Fitting a small helical binder to a DUF4332 protein

How can a binder hold a surface where greasy patches lie among positive charges and polar groups? It has to cover the hydrocarbon while giving a partner to any polar group it shields from water. This is the problem posed by our target, a DUF4332 domain-containing protein from Thermoleptolyngbya.

Target sequence: MPPKSRETLPQPIRSCNWAIAQLPGLSAENLDLLHRAGFKTTLEFWQRTQTPAQRHNLAAHLQLHPKYVNKWAALCDLARIPAVGCTYCGLLLHTGIISVQQLADTPLPKLHRQLMRLQIATMQRQDLCPPLGDVSLWVEQARQLGPTRR

Starting binder, a 92-residue miniprotein: NKKELKELEEAKKKFKKLLKKLKKILKKADDFDEEDKEKLELYILIMEDIIELVKEAIKNVKKNKKGSKDFAKIAKKYLKFAKEIIIEMLKQ

Structure prediction before any mutation:
Amino acid sequence: MPPKSRETLPQPIRSCNWAIAQLPGLSAENLDLLHRAGFKTTLEFWQRTQTPAQRHNLAAHLQLHPKYVNKWAALCDLARIPAVGCTYCGLLLHTGIISVQQLADTPLPKLHRQLMRLQIATMQRQDLCPPLGDVSLWVEQARQLGPTRR
Amino acid sequence: NKKELKELEEAKKKFKKLLKKLKKILKKADDFDEEDKEKLELYILIMEDIIELVKEAIKNVKKNKKGSKDFAKIAKKYLKFAKEIIIEMLKQ
Repeated sequence: MPPKSRETLPQPIRSCNWAIAQLPGLSAENLDLLHRAGFKTTLEFWQRTQTPAQRHNLAAHLQLHPKYVNKWAALCDLARIPAVGCTYCGLLLHTGIISVQQLADTPLPKLHRQLMRLQIATMQRQDLCPPLGDVSLWVEQARQLGPTRR
Repeated sequence: NKKELKELEEAKKKFKKLLKKLKKILKKADDFDEEDKEKLELYILIMEDIIELVKEAIKNVKKNKKGSKDFAKIAKKYLKFAKEIIIEMLKQ
């Protein structure tokens, strides 16, 4: 039986895009600031914060410390992964994962161990306890998205 | 309860010292490129968030709030986890 490889090959996954309001940990004040600066989506924010110079210049424009723009850029980068999104980008950040490339390069057993420890610290949130299969999908999708700008 | 509070305070103190050393390294890092400096700054921000969570855990234990013993144990594990993140980052 000949394979239908060209027609049945899965498409490369694509970056997901979320309303910027869904980014975790964003204060109402900072959300308003981002909206007034013209940022409506996470992908748009990520696209305009690709280089250290872009992040620095944006932080100066917003009159914010650069570390906050760097944090939002990291969250928006991670949120591009379909299985991660805005739902889990904050969780990954708190495990020390700050980019899609770093996630792609992280050994699954190490990542799962870090996530289990973090979930123990937040044990009142069952929806924040991703099973190993979901975590494996995060890593696989990060690899499929390929290298990110840093 | 008192033992758990003492252990949590000690763990927080050790973690704060480690974070202070990390900040000092950043200040002296004239030969770090901008990307590495940004990465280190972001990890510092993450670690500061963890310290705030531990402070809240200590406050809850002192007030003897519901679940405070379990929360203190969780916060101690969180500090150990955060230390591993710093060590991994320094391997860069």

Every structure and binding effect here is computed by a predictive model, not measured. The starting binder has no reliably predicted position on the target. It is our first incumbent, the best design so far, against which the next is compared.

Design 1. Q: What does E38Q do in the binder's second helix? A: It is predicted to improve binding, and this design becomes the incumbent. With Glu38 the model settles on no binding mode. Gln38 rests against the target's Pro52 and Asn70 and hydrogen-bonds to Arg55 and the Pro52 backbone. Glutamine keeps glutamate's reach but can donate hydrogen bonds, which probably matters beside a backbone carbonyl that would repel an acid.

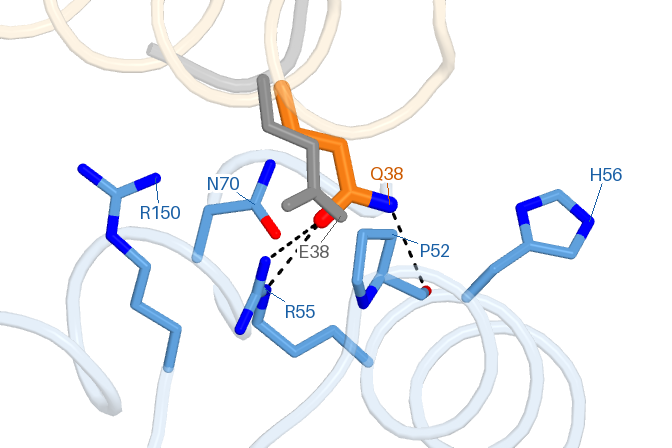
E38Q, with the old side chain in gray, the new one in orange, and target residues including Pro52, Arg55 and Asn70 in blue. The close-ups each come from a single predicted structure, whose polar contacts are dashed; the discussion ignores those that don't recur across predictions.

Design 2. Q: What about E35D with Q38H, both in the second helix? A: The modelled interaction gets much weaker, and the incumbent stays. The binder's Glu35 normally lies against the target's Pro52 and forms a salt bridge with Arg55, while Gln38 hydrogen-bonds to both. The variant has no dependable placement. Aspartate is shorter and histidine is a rigid ring, so either might misplace a polar group.

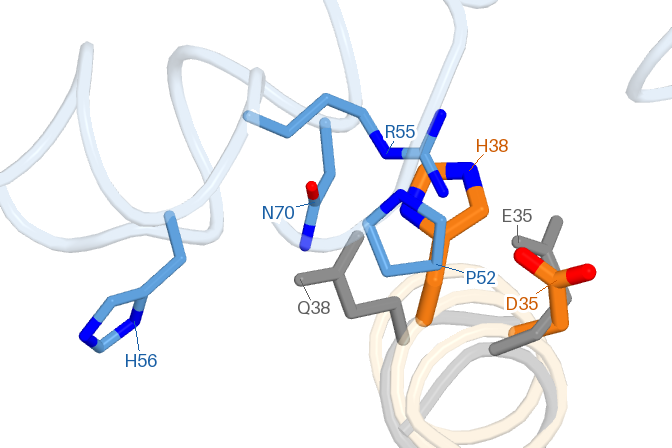
Q38H and E35D beside the target's Pro52, Arg55, His56 and Asn70.

Design 3. Q: How do E41Q and L45V fare, further along that helix? A: Together they are predicted to be about neutral, and neither is kept. The binder's Glu41 only grazes the target's Asn70, whereas Gln41 hydrogen-bonds to it. Leu45 lies against the target's Lys67 and Lys71, but the smaller Val45 reaches only Lys67. A gain may offset a loss, or both may matter little.

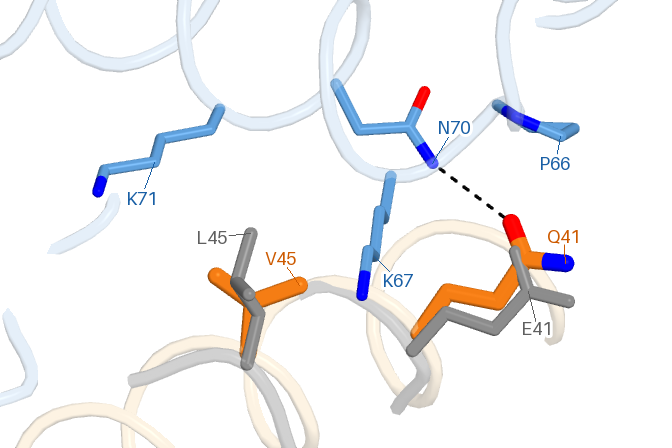
L45V and E41Q with the target's Pro66, Lys67, Asn70 and Lys71.

Design 4. Q: What follows from F71E and E88D in the third helix? A: The pair is expected to hurt, and is dropped. In the incumbent, Phe71 covers the target's Ile120 and Met123, and Glu88 just brushes Lys110. The variant cannot be placed with confidence. Putting a charge against hydrophobic side chains is the likelier cost, though neither change is tested alone.

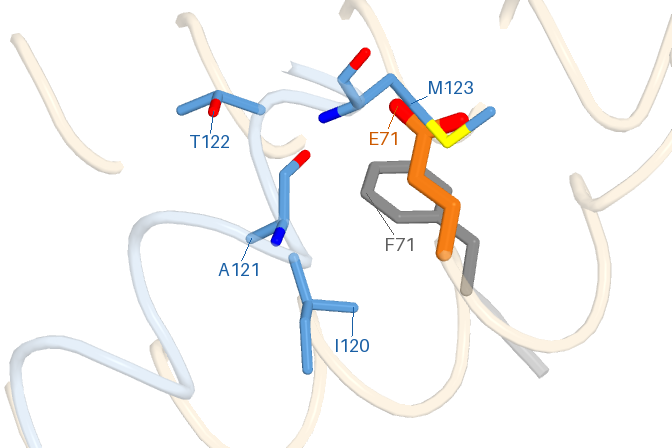
F71E, laid onto the earlier design's pose, near the target's Ile120 and Met123.

Design 5. Q: Suppose the second helix takes Y43R and I46R? A: These changes are predicted to diminish binding sharply, so the incumbent stands. The binder's Tyr43 sits on the target's Gly96 and Ile98, hydrogen-bonding to Gln102 and the Gly96 backbone, while Ile46 meets Leu93 and His94. With the arginines, no clear binding mode remains. Long, charged side chains presumably suit this close packing poorly, especially on a target rich in positive charge.

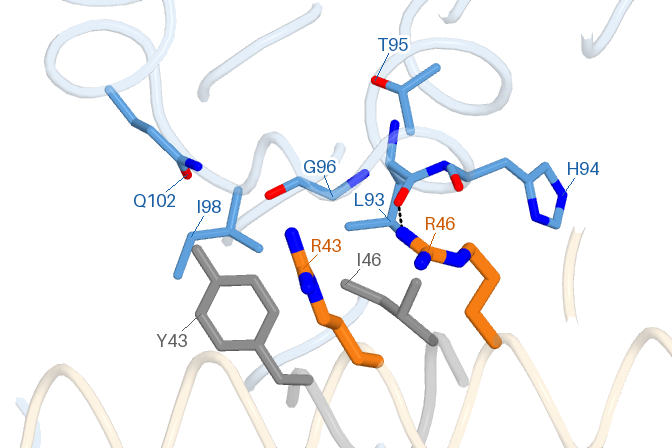
I46R and Y43R with target residues including Leu93, His94, Gly96, Ile98 and Gln102.

Design 6. Q: What does E35D do alone? A: It is predicted to be strongly deleterious, and is set aside. Glu35 touches the target's Pro52 and pairs with Arg55, but with Asp35 the binder's position becomes uncertain. The charge is unchanged, so reach seems important, although aspartate also favors helices less. This change is enough to account for design 2, leaving the effect of His38 unknown.

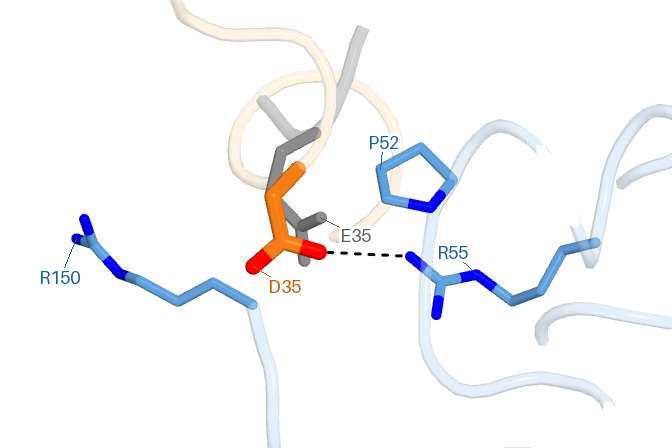
E35D with the target's Pro52, Arg55 and Arg150.

Design 7. Q: And if the binder takes Q38S? A: The modelled interaction gets weaker, so Gln38 stays. Ser38 makes only glancing contact with the target's Pro52, Arg55 and Asn70, losing glutamine's packing and hydrogen bonds. Serine can both donate and accept, but it appears too short to do so here.

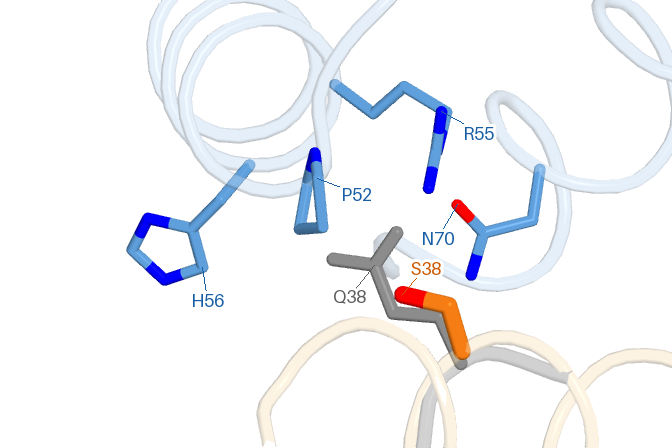
Q38S near the target's Pro52, Arg55, His56 and Asn70.

Design 8. Q: What comes of Q38E together with F71W? A: The combination is predicted to impair binding, and the incumbent remains. The binder's Gln38 had engaged the target's Pro52, Arg55 and Asn70, and Phe71 had covered Ile120 and Met123; now there is no trustworthy pose. This is simply the starting sequence with Trp71, so the larger ring does not make up for losing the amide. Whether it does harm itself is unresolved.

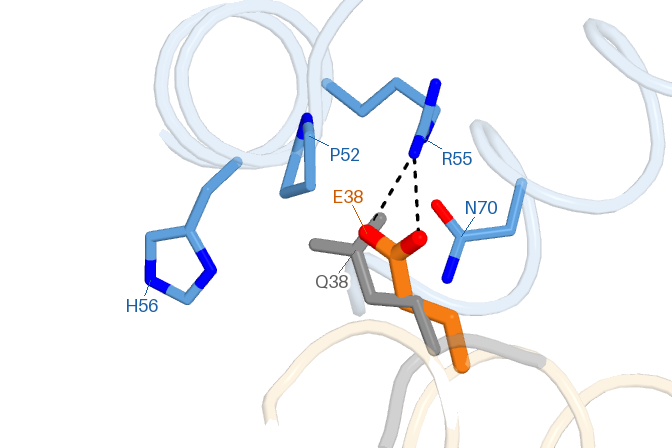
Q38E near the target's Pro52, Arg55, His56 and Asn70.

Design 9. Q: What if neighbors in the second helix trade side chains, as L42Y and Y43L? A: The swap is expected to hurt badly, and is not retained. Leu42 fits against the target's Lys71 and Ile98, and Tyr43 hydrogen-bonds to Gly96 and Gln102. After the exchange, the model finds no convincing arrangement. Tyrosine may crowd position 42, and leucine has no hydroxyl to offer at 43, but these effects cannot be separated.

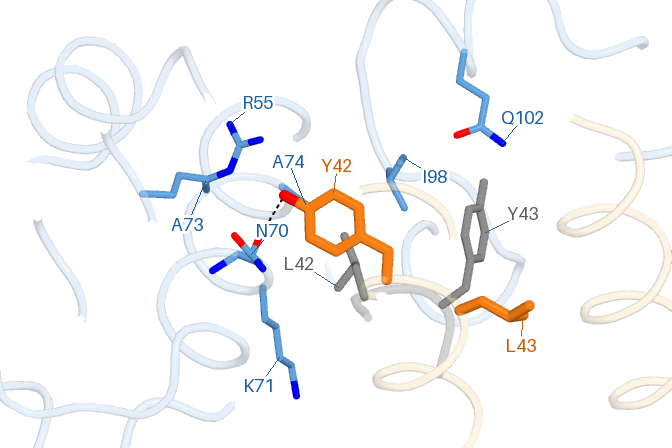
L42Y and Y43L with target residues including Lys71, Ile98 and Gln102.

Design 10. Q: How does the binder respond to E34A in its second helix? A: Predicted binding falls steeply, and Glu34 is kept. That glutamate only leans on the target's Pro52, yet with Ala34 the complex is no longer well defined. So modest a contact does not explain the size of the effect. Lost attraction to the positively charged surroundings is one possibility.

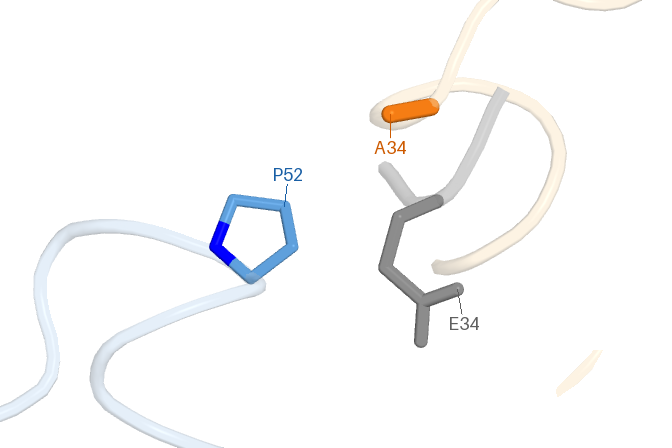
E34A beside the target's Pro52.

Design 11. Q: Where does Q38K leave us? A: It is predicted to impair binding severely, so the incumbent holds. Gln38 hydrogen-bonds to the target's Arg55 and Pro52 backbone, whereas Lys38 yields no reliable placement. Lysine is long enough, but it cannot accept a hydrogen bond and would bring positive charge close to the arginine. The position seems to need both reach and a neutral group that donates and accepts.

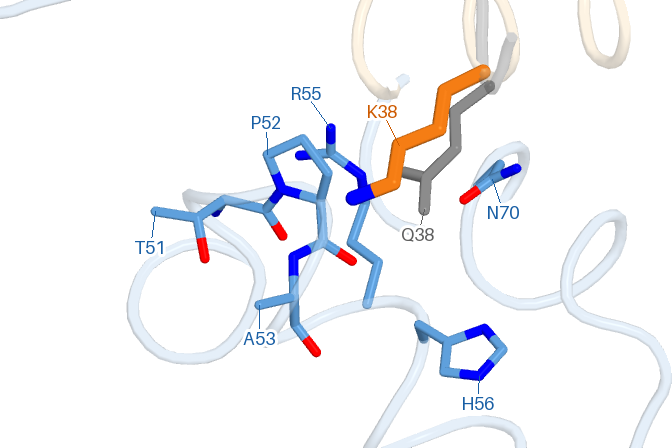
Q38K, laid onto the earlier design's pose, near the target's Pro52, Arg55, His56 and Asn70.

Design 12. Q: What do K77Q and I85L do in the third helix? A: They are predicted to boost binding, and both join Gln38 in a new incumbent. Lys77 skims the target's Arg117, while Gln77 skims Arg117 and Gln114. Ile85 has no consistent partner, and Leu85 lightly touches the target's Gly96. Such faint contacts explain little. Less repulsion from Arg117 and leucine's preference for helices are both plausible contributions.

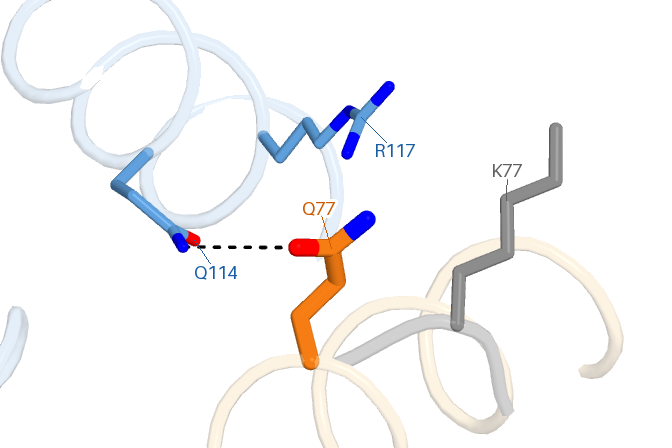
K77Q, with the old binder laid onto the new pose, near the target's Gln114 and Arg117.

Design 13. Q: What about I50N in the second helix with K80I in the third? A: The modelled interaction gets much stronger, making this the incumbent. Ile50 has no lasting target contact, but Asn50 hydrogen-bonds to both the backbone and side chain of the target's His94. Position 80 has no steady contact before or after. The binder also shifts: its Asp49 gives up a hydrogen bond to His94, while Leu42, Leu53 and Lys73 gain packing on the target's Asn70, His94 and Ile120, respectively. The new amide is an appealing explanation, but Ile80 could contribute indirectly.

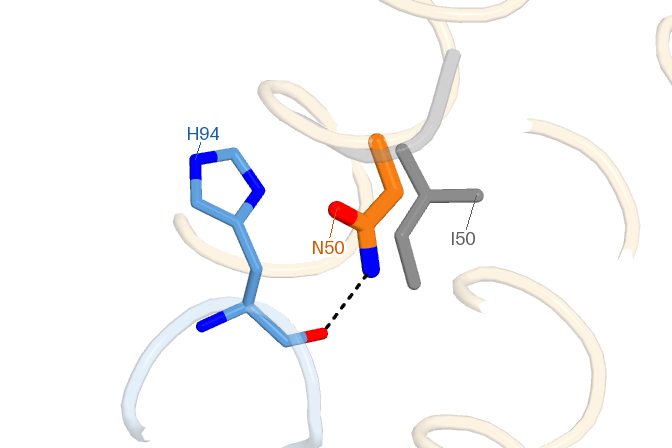
I50N beside the target's His94.

Design 14. Q: What is the effect of F81V in the third helix? A: It is predicted to be highly deleterious, and Phe81 stays. Val81 still touches the target's Thr95 and Gln114, as the ring does. Elsewhere, the binder's Glu84 gains a salt bridge with Arg117, but Leu53 leaves His94 and Lys73 leaves Ile120. Valine probably fills the space less well and loosens the wider fit, even with the same immediate neighbors.

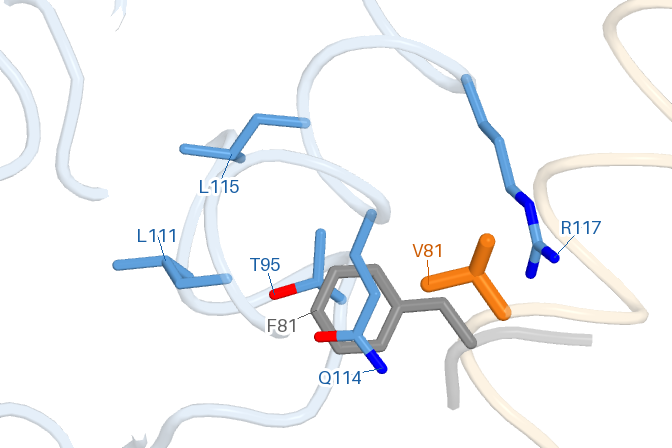
F81V with target residues including Thr95, Gln114 and Arg117.

Design 15. Q: And I74R, in the same helix? A: It is predicted to diminish binding greatly, and is not adopted. Ile74 nestles against the target's Ile120 and Thr122; Arg74 lies on Ile120 and Ala121 and hydrogen-bonds to the Ile120 backbone. The binder moves, however, losing Leu42's contact with the target's Asn70, Leu53's with His94, and a hydrogen bond from Asn50 to His94. The local gain apparently comes at the expense of the second helix's seating.

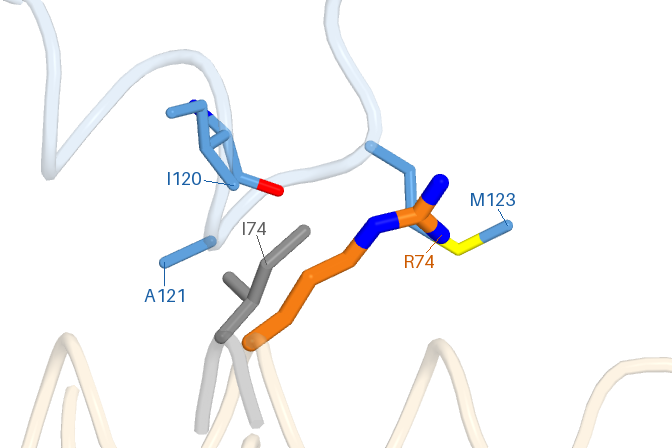
I74R, with the old binder laid onto the new pose, near the target's Ile120, Ala121 and Met123.

Design 13 is the best overall, carrying E38Q, I50N, K77Q, K80I and I85L. It has a confidently modelled interface and is predicted to bind far better than the start.

Final binder: NKKELKELEEAKKKFKKLLKKLKKILKKADDFDEEDKQKLELYILIMEDNIELVKEAIKNVKKNKKGSKDFAKIAKQYLIFAKELIIEMLKQ

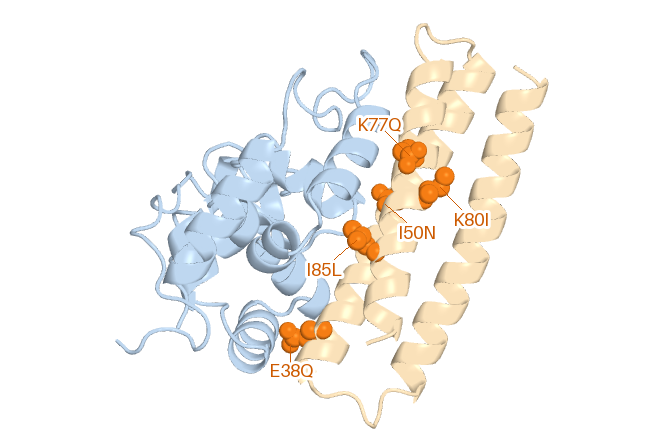
The final complex, with the target in pale blue, the binder in pale orange, and side chains that differ from the start as orange spheres.

So what does this target want? Around its Pro52 and Arg55, the predictions favor glutamates at binder positions 34 and 35 and glutamine at 38. Along the same helix, they favor Leu42 and Tyr43 against the target's Ile98, Ile46 against Leu93, and Asn50 hydrogen-bonding to His94, although these are tested only in paired changes.

On the third helix, they favor compact, hydrophobic Ile74 against the target's Ile120 and a large ring at 81 against Thr95 and Gln114. Gln77, Ile80 and Leu85 belong to favored pairs, without individual credit. The final model also places the binder's Tyr78 on the target's His94, Thr95, Leu118 and Leu128, and pairs its Asp49, Glu56 and Glu88 with the target's Lys71, Arg125 and Lys110, respectively, though none of these is tested alone.

The predictions argue against shortening the side chains at 34, 35, 38 or 81, placing either charge at 38, and putting arginine where hydrophobic residues pack. They favor judging each new hydrogen bond or salt bridge by whether the rest of the binder stays seated.